# Mutating a nanobody against an Aureimonas ABM domain-containing protein

The target was an ABM domain-containing protein from Aureimonas.

Target sequence: MLHLIASLRIKPGTGAKVVAAATPCILATRREEGCLRYEMFIDPMDETNVVFVEEWENRELLGRHIETPHVAAWHAAGKPYILSEKVEVIYPERTELLSS

Starting nanobody, numbered sequentially along the chain: QVQLVETGGGLVQAGGSLRLSCAASGRAFRYYAMAWFRQAPGTEREFVALIYPDGDTYYADSVKGRFVISRDNDKNMAYLQMNSLKSEDTAIYYCGASPGLFGSTAYNPNNYQYWGQGTQVTVSS

Co-folded model of the target and the binder:
């Protein structure tokens, strides 16, 4: 099991366009084998700061995901609005729940 | 394993032309951004040209109007047509591939997962 955090910097004022570009990819990804979590968030204090928080069963299934048509379509539709990105894959040694 | 192989480098006189090829294998090439970078001795690897899966292209200012990047998804090939070559174009040219890079992130060579071995281009005056 692994986590993925994708941090995007978008052009000011384009949040709605980024959401529209990403929505088909989000819906398709949530139906993929091995997708445990796939959520997009916008920072309420900085509209140019967009984050995807993801969880995947393993690295192989994440690898299949990045080669899907819906990810390619997301990249094509999002290109005009996204200035930069950082993608981190995190392999936790353990997870502790403090509350739930 | 490296799955990219560059060919087409060589010696050419200033003002001449070369066409570089990058053969890719193994992965779903049609979903990868493809880029060319170059490196002269004692310098950092420098962005040259980029082509996205949808065919959109981007160029470094130093090569705009002289170089043309293209791709053939059926043959898993990317190409760099280099025209009006100058001595400052002398470098090892590397083909790089990565799934989906946005914005200025695509110009940074550290963000590419797969590289060829490089092909030497030498432009004589």
């Amino acid at each position: 099991m692994l986590h993925l955090i994708a941090s995007l910097r978008i052009k000011p004022g384009t949040g709605a366009k980024v959401v529209a570009a990403a929505t088909p990819c989000i819906l398709a990804t949530r139906r993929e084998e091995g997708c445990l979590r796939y959520e997009m968030f916008i920072d309420p204090m900085d509209e140019t700061n967009v984050v995807f928080v993801e969880e995947w069963e393993n690295r192989e299934l994440l690898g299949r995901h990045i080669e899907t048509p819906h990810v390619a379509a997301w990249h094509a539709a999002g290109k005009p609005y996204i200035l930069s990105e950082k993608v981190e894959v995190i392999y936790p040694e353990r997870t502790e729940l403090l509350s739930s | 394993q490296v799955q990219l192989v560059e060919t087409g480098g060589g010696l050419v006189q200033a003002g001449g032309s070369l066409r570089l090829s990058c053969a890719a294998s193994g992965r779903a090439f049609r979903y990868y951004a493809m880029a060319w970078f170059r490196q002269a001795p004692g310098t950092e690897r420098e962005f040259v040209a980029l082509i996205y899966p949808d065919g959109d292209t981007y160029y470094a200012d130093s090569v705009k109007g002289r170089f043309v990047i293209s791709r053939d998804n059926d043959k898993n090939m990317a190409y760099l047509q280099m025209n009006s070559l100058k001595s400052e174009d002398t470098a090892i040219y590397y083909c790089g591939a990565s799934p989906g890079l946005f914005g200025s992130t695509a110009y940074n060579p550290n963000n590419y997962q797969y590289w060829g071995q490089g092909t030497q281009v030498t432009v004589s005056s």

All structures and binding effects described here were predicted by computation, and none was measured in a laboratory.

## Step 1: Y52F and L101V

Y52F in the nanobody's CDR2 and L101V in its CDR3 together ranked worse than the starting design, which remained the template, the best design so far. One mutation removed a hydroxyl and the other shortened an aliphatic side chain. Neither design could be placed reliably on the target, so contacts offered no explanation.

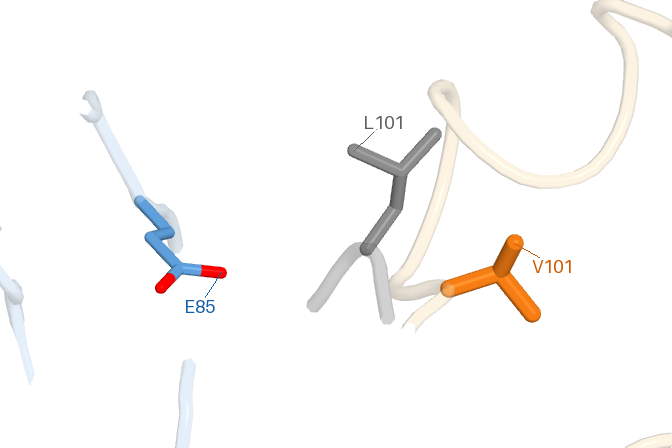
L101V near the target's E85, with the old side chain gray, the new one orange and target residues blue. The close-ups each come from a single predicted structure, whose polar contacts are dashed; the discussion ignores those that don't recur across predictions.

## Step 2: D54N and G100N

Introducing asparagines through D54N in CDR2 and G100N in CDR3 was expected to reduce affinity. The pair removed a negative charge and a flexible glycine, but with the binding mode still uncertain, neither could be blamed.

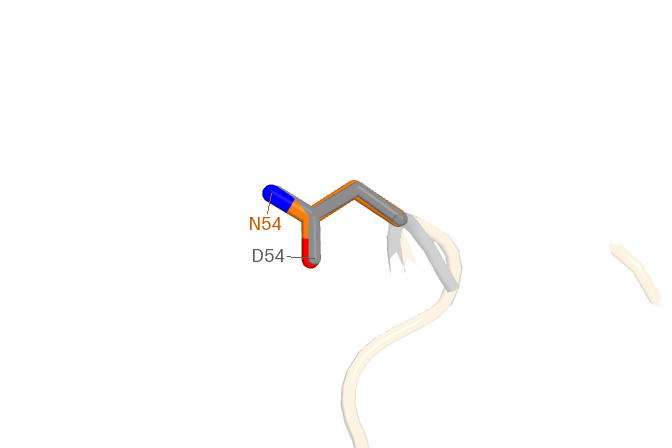
D54N, with the old binder laid onto the new pose and no target residue close enough to draw.

## Step 3: A28I and Y31F

The CDR1 mutations A28I and Y31F ranked worse than the template. They made the loop more hydrophobic without giving it a dependable position on the target.

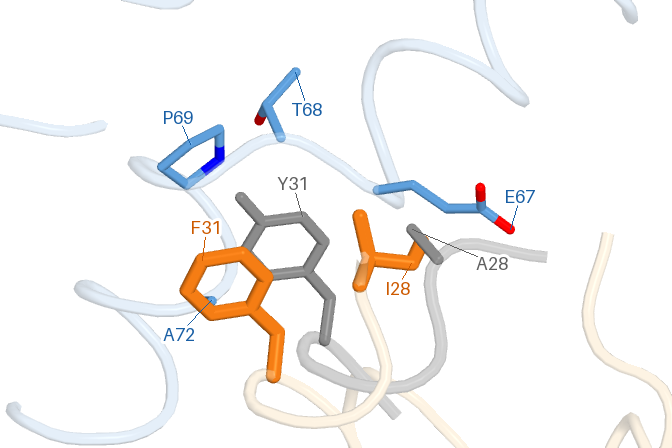
Y31F and A28I beside the target's E67, T68, P69 and A72.

## Step 4: L101Y

On its own, L101Y in CDR3 was expected to reduce affinity. Tyrosine offered a ring and a hydroxyl in place of leucine's branched chain, but the model of the complex remained too uncertain to interpret.

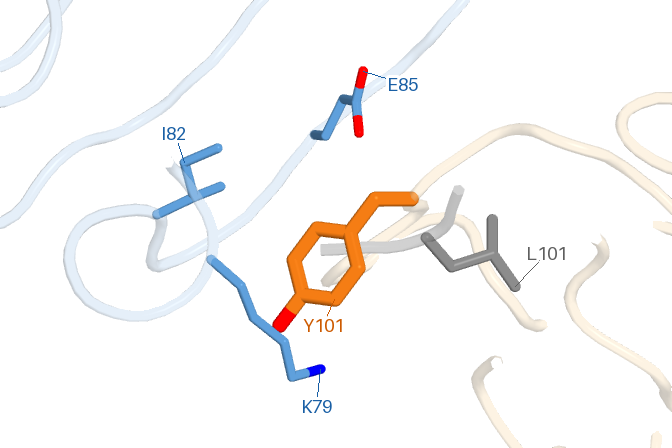
L101Y with the target's K79, I82 and E85.

## Step 5: F102W

F102W in CDR3 ranked better and became the template. The nanobody now had a credible pose. W102 lay between helix and strand on the target, against L8, W74, H75, K79, I82 and E85. Its indole NH donated a hydrogen bond to the backbone of the target's H75, while its own backbone bonded to E85.

Phenylalanine has a smaller ring and no such donor. Tryptophan probably anchored the loop by supplying both a broad nonpolar surface and a directional bond.

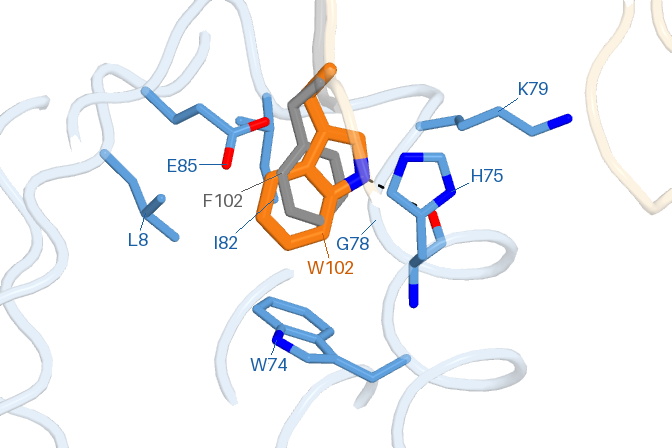
F102W among the target's L8, W74, H75, G78, K79, I82 and E85.

## Step 6: P99I and T105Q

Combining P99I and T105Q in CDR3 was expected to reduce affinity sharply. In the template, P99 rested on the target's helical I66, and T105 lay against the strand residue E85 and hydrogen-bonded to its backbone. The variant had no reliable pose. Losing proline's rigidity or moving the polar group out on a longer side chain could each have unsettled the loop.

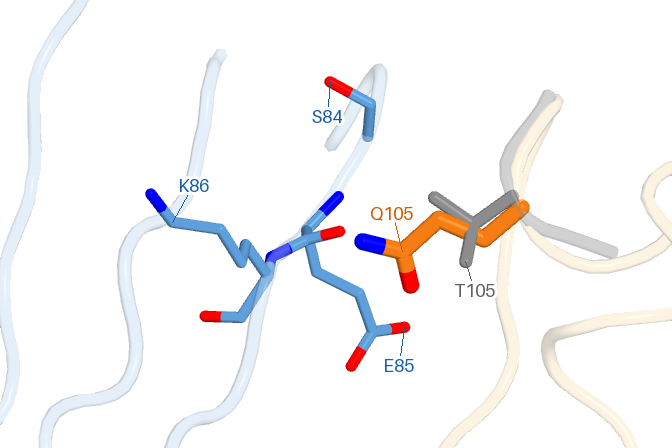
T105Q overlaid on the template's pose, near the target's S84, E85 and K86.

## Step 7: L101T and T105Y

The variant carrying L101T and T105Y ranked far worse, and its placement became uncertain. The nanobody's L101 had bonded to the target's H75 through its backbone, which threonine could in principle also do. Tyrosine at 105, however, would hold its hydroxyl much farther out than the threonine that reached the target's E85 backbone. That was a plausible cause, though untested alone.

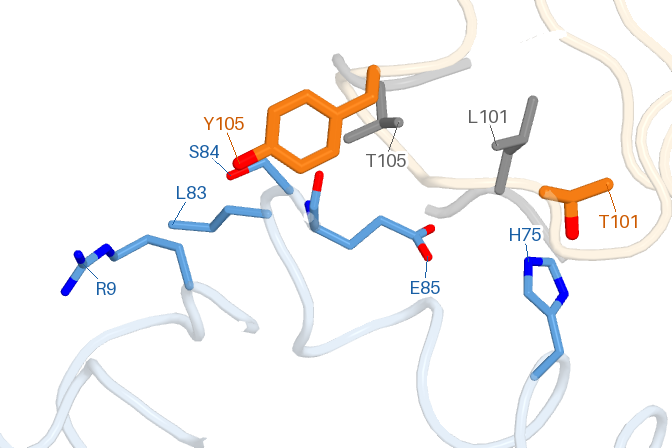
L101T and T105Y overlaid on the template's pose, with the target's R9, H75, L83, S84 and E85.

## Step 8: L101N and W102F

L101N with the reversion W102F ranked far worse. Phenylalanine could not make the indole's bond to the target's H75 backbone, and the model lost its defined binding mode. This agreed with step 5, although the polar asparagine next door may have contributed.

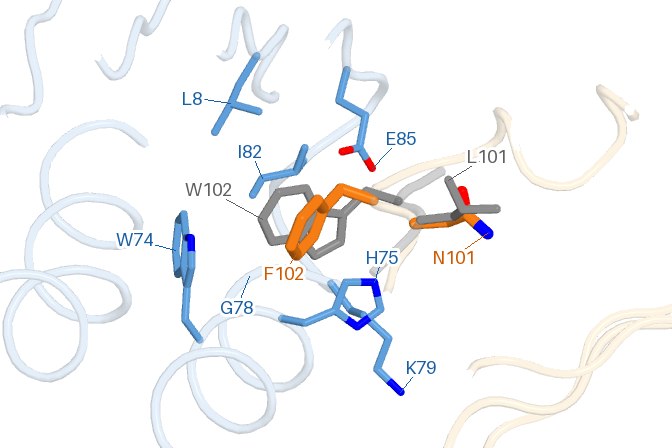
W102F and L101N overlaid on the template's pose, around the target's L8, W74, H75, K79, I82 and E85.

## Step 9: Y31F and W102L

A large reduction in affinity was expected from Y31F with W102L. The nanobody's Y31 had touched the target's E67, P69 and A72, and phenylalanine kept its ring. Leucine at 102 gave up both the aromatic surface and the donor, making it the likelier reason that no convincing pose survived.

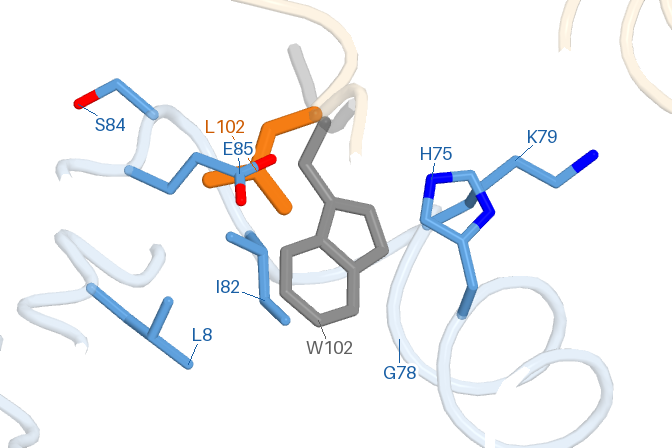
W102L overlaid on the template's pose, among the target's L8, H75, G78, K79, I82, S84 and E85.

## Step 10: Y31L and S104A

Y31L in CDR1 and S104A in CDR3 ranked far worse, leaving the pose unresolved. Leucine replaced the ring that had lain over the target's E67, P69 and A72. The nanobody's S104 had paired with the target's L83 backbone to backbone, a bond still open to alanine, so the contacts did not readily explain so large a drop.

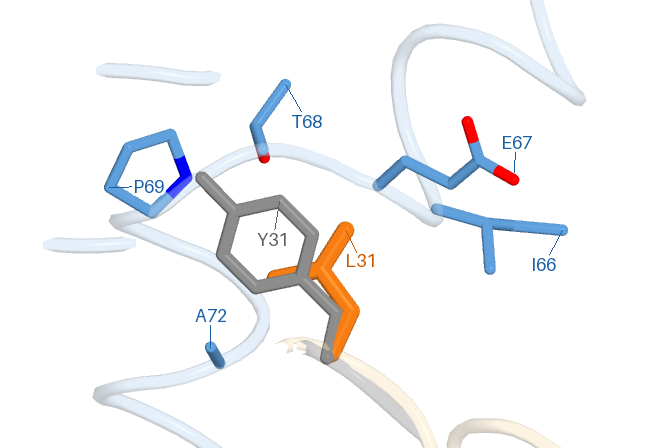
Y31L overlaid on the template's pose, beside the target's I66, E67, T68, P69 and A72.

## Step 11: G100F and L101Y

G100F and L101Y in CDR3 were expected to enhance affinity, and both entered the template. Glycine had only grazed the target's H75 and E85, whereas F100 settled against E85 and V87 on the strand. Y101 lay on the target's H75 and hydrogen-bonded to it through its side chain, where leucine had used its backbone.

Nearby, the nanobody's P99 gained a backbone bond to H75, and S104 a side-chain bond to the L83 backbone. Its Y52 lost contact with H75, and W102 lost its backbone bond to E85. The new rings probably covered previously unused surface. L101Y had ranked worse in step 4, so the gain may have come from F100 or depended on the anchored loop.

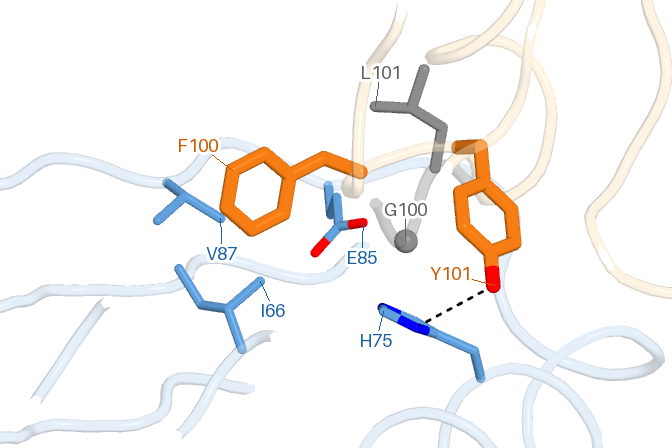
L101Y and G100F with the target's I66, H75, E85 and V87.

## Step 12: A28K and Y31I

The CDR1 pair A28K and Y31I ranked better and was carried forward. Alanine had simply touched the target's E67, while K28 reached its backbone with a hydrogen bond. The smaller I31 kept contact with the target's E67 and A72 but not T68, and the nanobody's Y32 stopped packing against E67.

In CDR3, F100 gained the target's I66 and H75, and Y101 now bonded to the A76 backbone. The pair may have let the whole nanobody sit more snugly on the helices, though the share of each mutation was unclear.

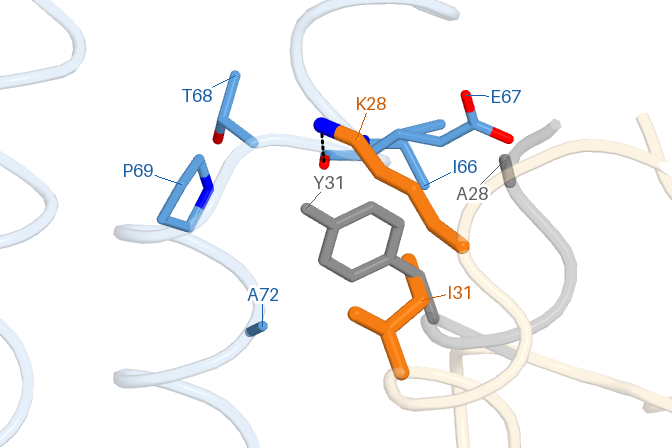
Y31I and A28K beside the target's I66, E67, T68, P69 and A72.

## Step 13: K28A and W102F

Reverting through K28A and W102F ranked worse, so the template stood. This time the pose held. A28 touched the target's E67 without a hydrogen bond, and F102 occupied most of the tryptophan site but lost L8 and the bond to the H75 backbone. The nanobody's Y101 also let go of A76. The added rings at 100 and 101 may have helped hold the loop despite a weaker anchor.

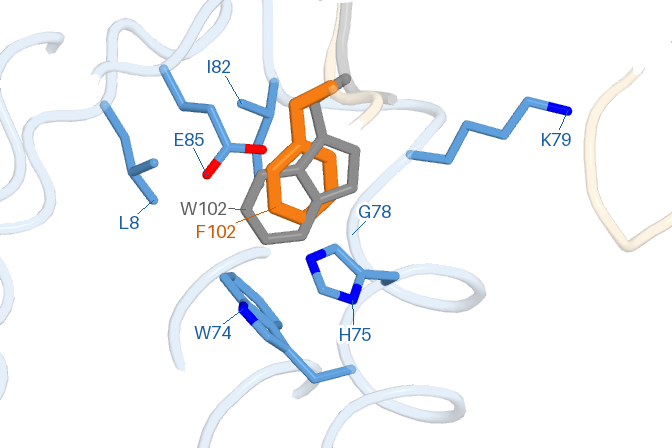
W102F among the target's L8, W74, H75, G78, K79, I82 and E85.

## Step 14: D54Y and W102Y

D54Y with W102Y was expected to reduce affinity greatly, and no trustworthy pose remained. The nanobody's D54 had formed a salt bridge with the target's K79, which neutral tyrosine could not replace. At 102, tyrosine offered a donor, but in a different place from the indole NH. Either loss could have mattered.

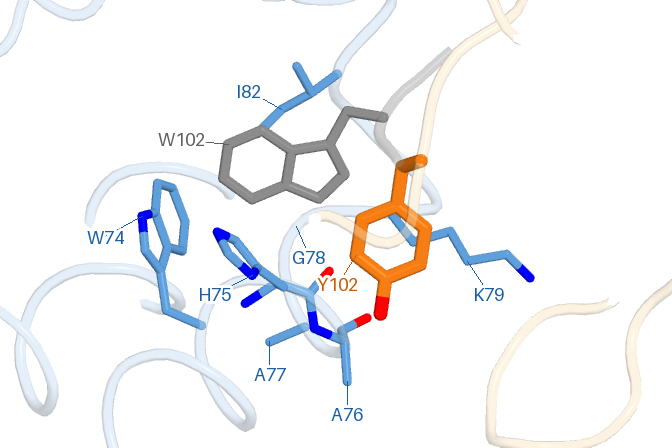
W102Y overlaid on the template's pose, near the target's W74, H75, A76, G78, K79 and I82.

## Step 15: I31R and S104F

With I31R and S104F, the design ranked far worse and could no longer be placed with confidence. Arginine put a long, charged side chain where isoleucine had fitted against the target's E67 and A72. Phenylalanine added bulk where the nanobody's backbone paired with the target's L83. Crowding at either site was possible.

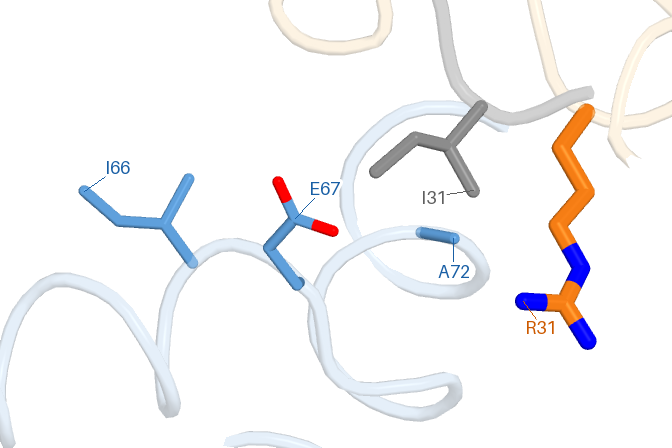
I31R beside the target's I66, E67 and A72.

## Step 16: W102F and S104R

W102F and S104R ranked far worse, although the pose persisted. F102 again lacked the contact with the target's L8 and the bond to H75. R104 kept the backbone pairing with L83 and added contact with S84, while the nanobody's G103 gained a backbone bond to I82.

On the helical side, I31 lost the target's A72, F100 lost H75 and Y101 lost A76. The nanobody seemed to have traded its hold on the helices for less useful contacts along the strand.

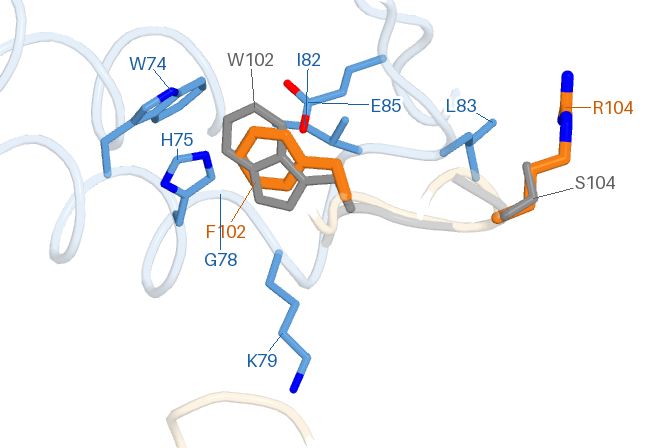
W102F and S104R with the target's W74, H75, G78, K79, I82, L83 and E85.

## Step 17: R27G

R27G in CDR1 ranked about the same, and the template kept its arginine. R27 had formed a salt bridge with the target's E67, which glycine hardly reached. The bridge apparently added little, perhaps because water competed for it or because other nanobody residues already bonded to E67.

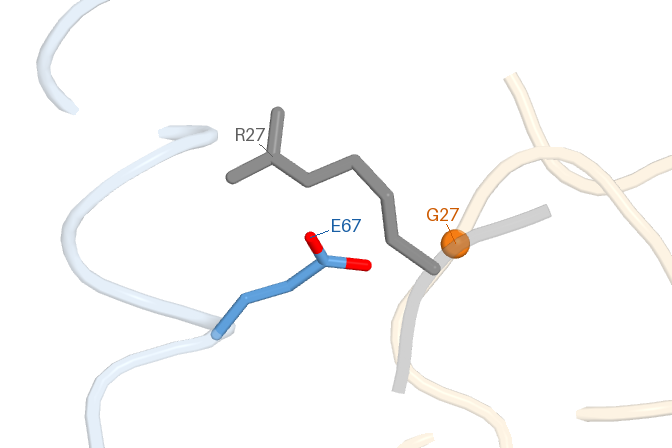
R27G next to the target's E67.

## Step 18: Y101W

Enlarging a CDR3 ring with Y101W was expected to reduce affinity substantially. Tyrosine had rested on the target's H75 and bonded to the A76 backbone. Tryptophan spread over H75, A76 and K79 but made no such bond. In this pose, a well-placed hydroxyl seemed to be worth more than extra surface, and the larger ring may also have fitted awkwardly.

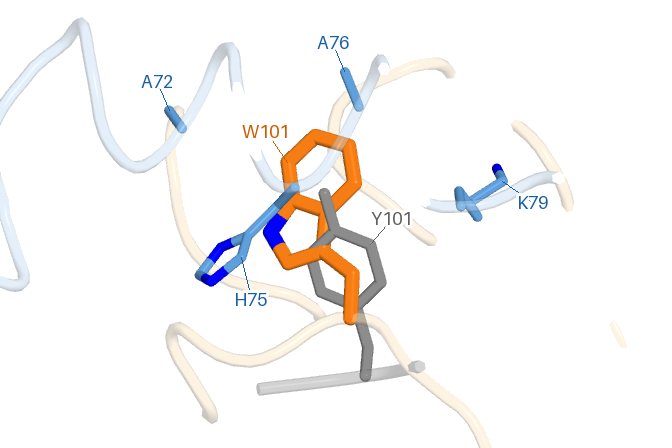
Y101W with the target's A72, H75, A76 and K79.

## Step 19: T105S

T105S in CDR3 left the expected affinity essentially unchanged and was not adopted. Serine preserved the hydrogen bond to the target's E85 backbone, suggesting that threonine's methyl group was dispensable. The longer glutamine and tyrosine had fared much worse here, though each came with a second mutation.

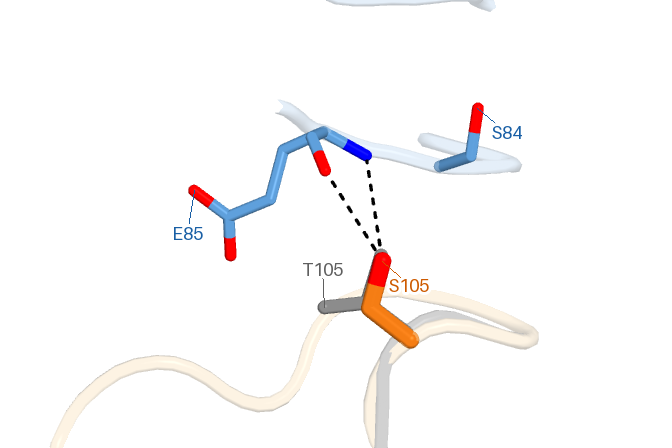
T105S beside the target's S84 and E85.

## What this target wants from a binder

The best design was the template from step 12, carrying A28K, Y31I, G100F, L101Y and F102W. It ranked far better than the start, with moderate confidence in its predicted interface.

Final sequence: QVQLVETGGGLVQAGGSLRLSCAASGRKFRIYAMAWFRQAPGTEREFVALIYPDGDTYYADSVKGRFVISRDNDKNMAYLQMNSLKSEDTAIYYCGASPFYWGSTAYNPNNYQYWGQGTQVTVSS

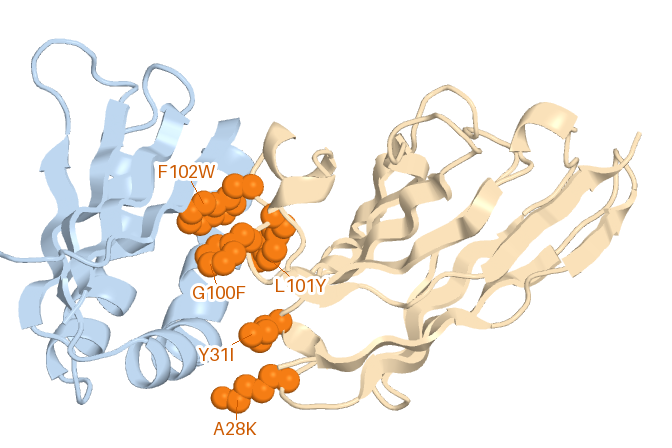
The whole final complex, with the target pale blue, the binder pale orange and side chains that differ from the start as orange spheres.

The predictions favored, above all, tryptophan at nanobody position 102, filling the site lined by the target's L8, W74, H75, G78, K79, I82 and E85 and bonding to the H75 backbone. Beside it they favored phenylalanine at 100, spanning the target's I66, H75, E85 and V87, and tyrosine at 101, with its hydroxyl reaching the A76 backbone. The nanobody's P99 rested on I66. Along the target's strand, the favored designs kept serine at 104, paired with L83, and a short hydroxyl side chain at 105 for the E85 backbone.

In CDR1, the predictions favored K28 and I31 as a pair against the target's E67 and A72, while the R27 salt bridge appeared optional. In CDR2, Y52 and the acidic D54 and D56 met the target's K79, although their individual value was never isolated.

The predictions argued against replacing W102 or putting tryptophan at 101. They also disfavored bulky residues at 104 and 105 and arginine at 31, though only in double mutants. Extra contact alone did not ensure a better rank, and the favored side chains combined close packing with hydrogen bonds to the target's backbone.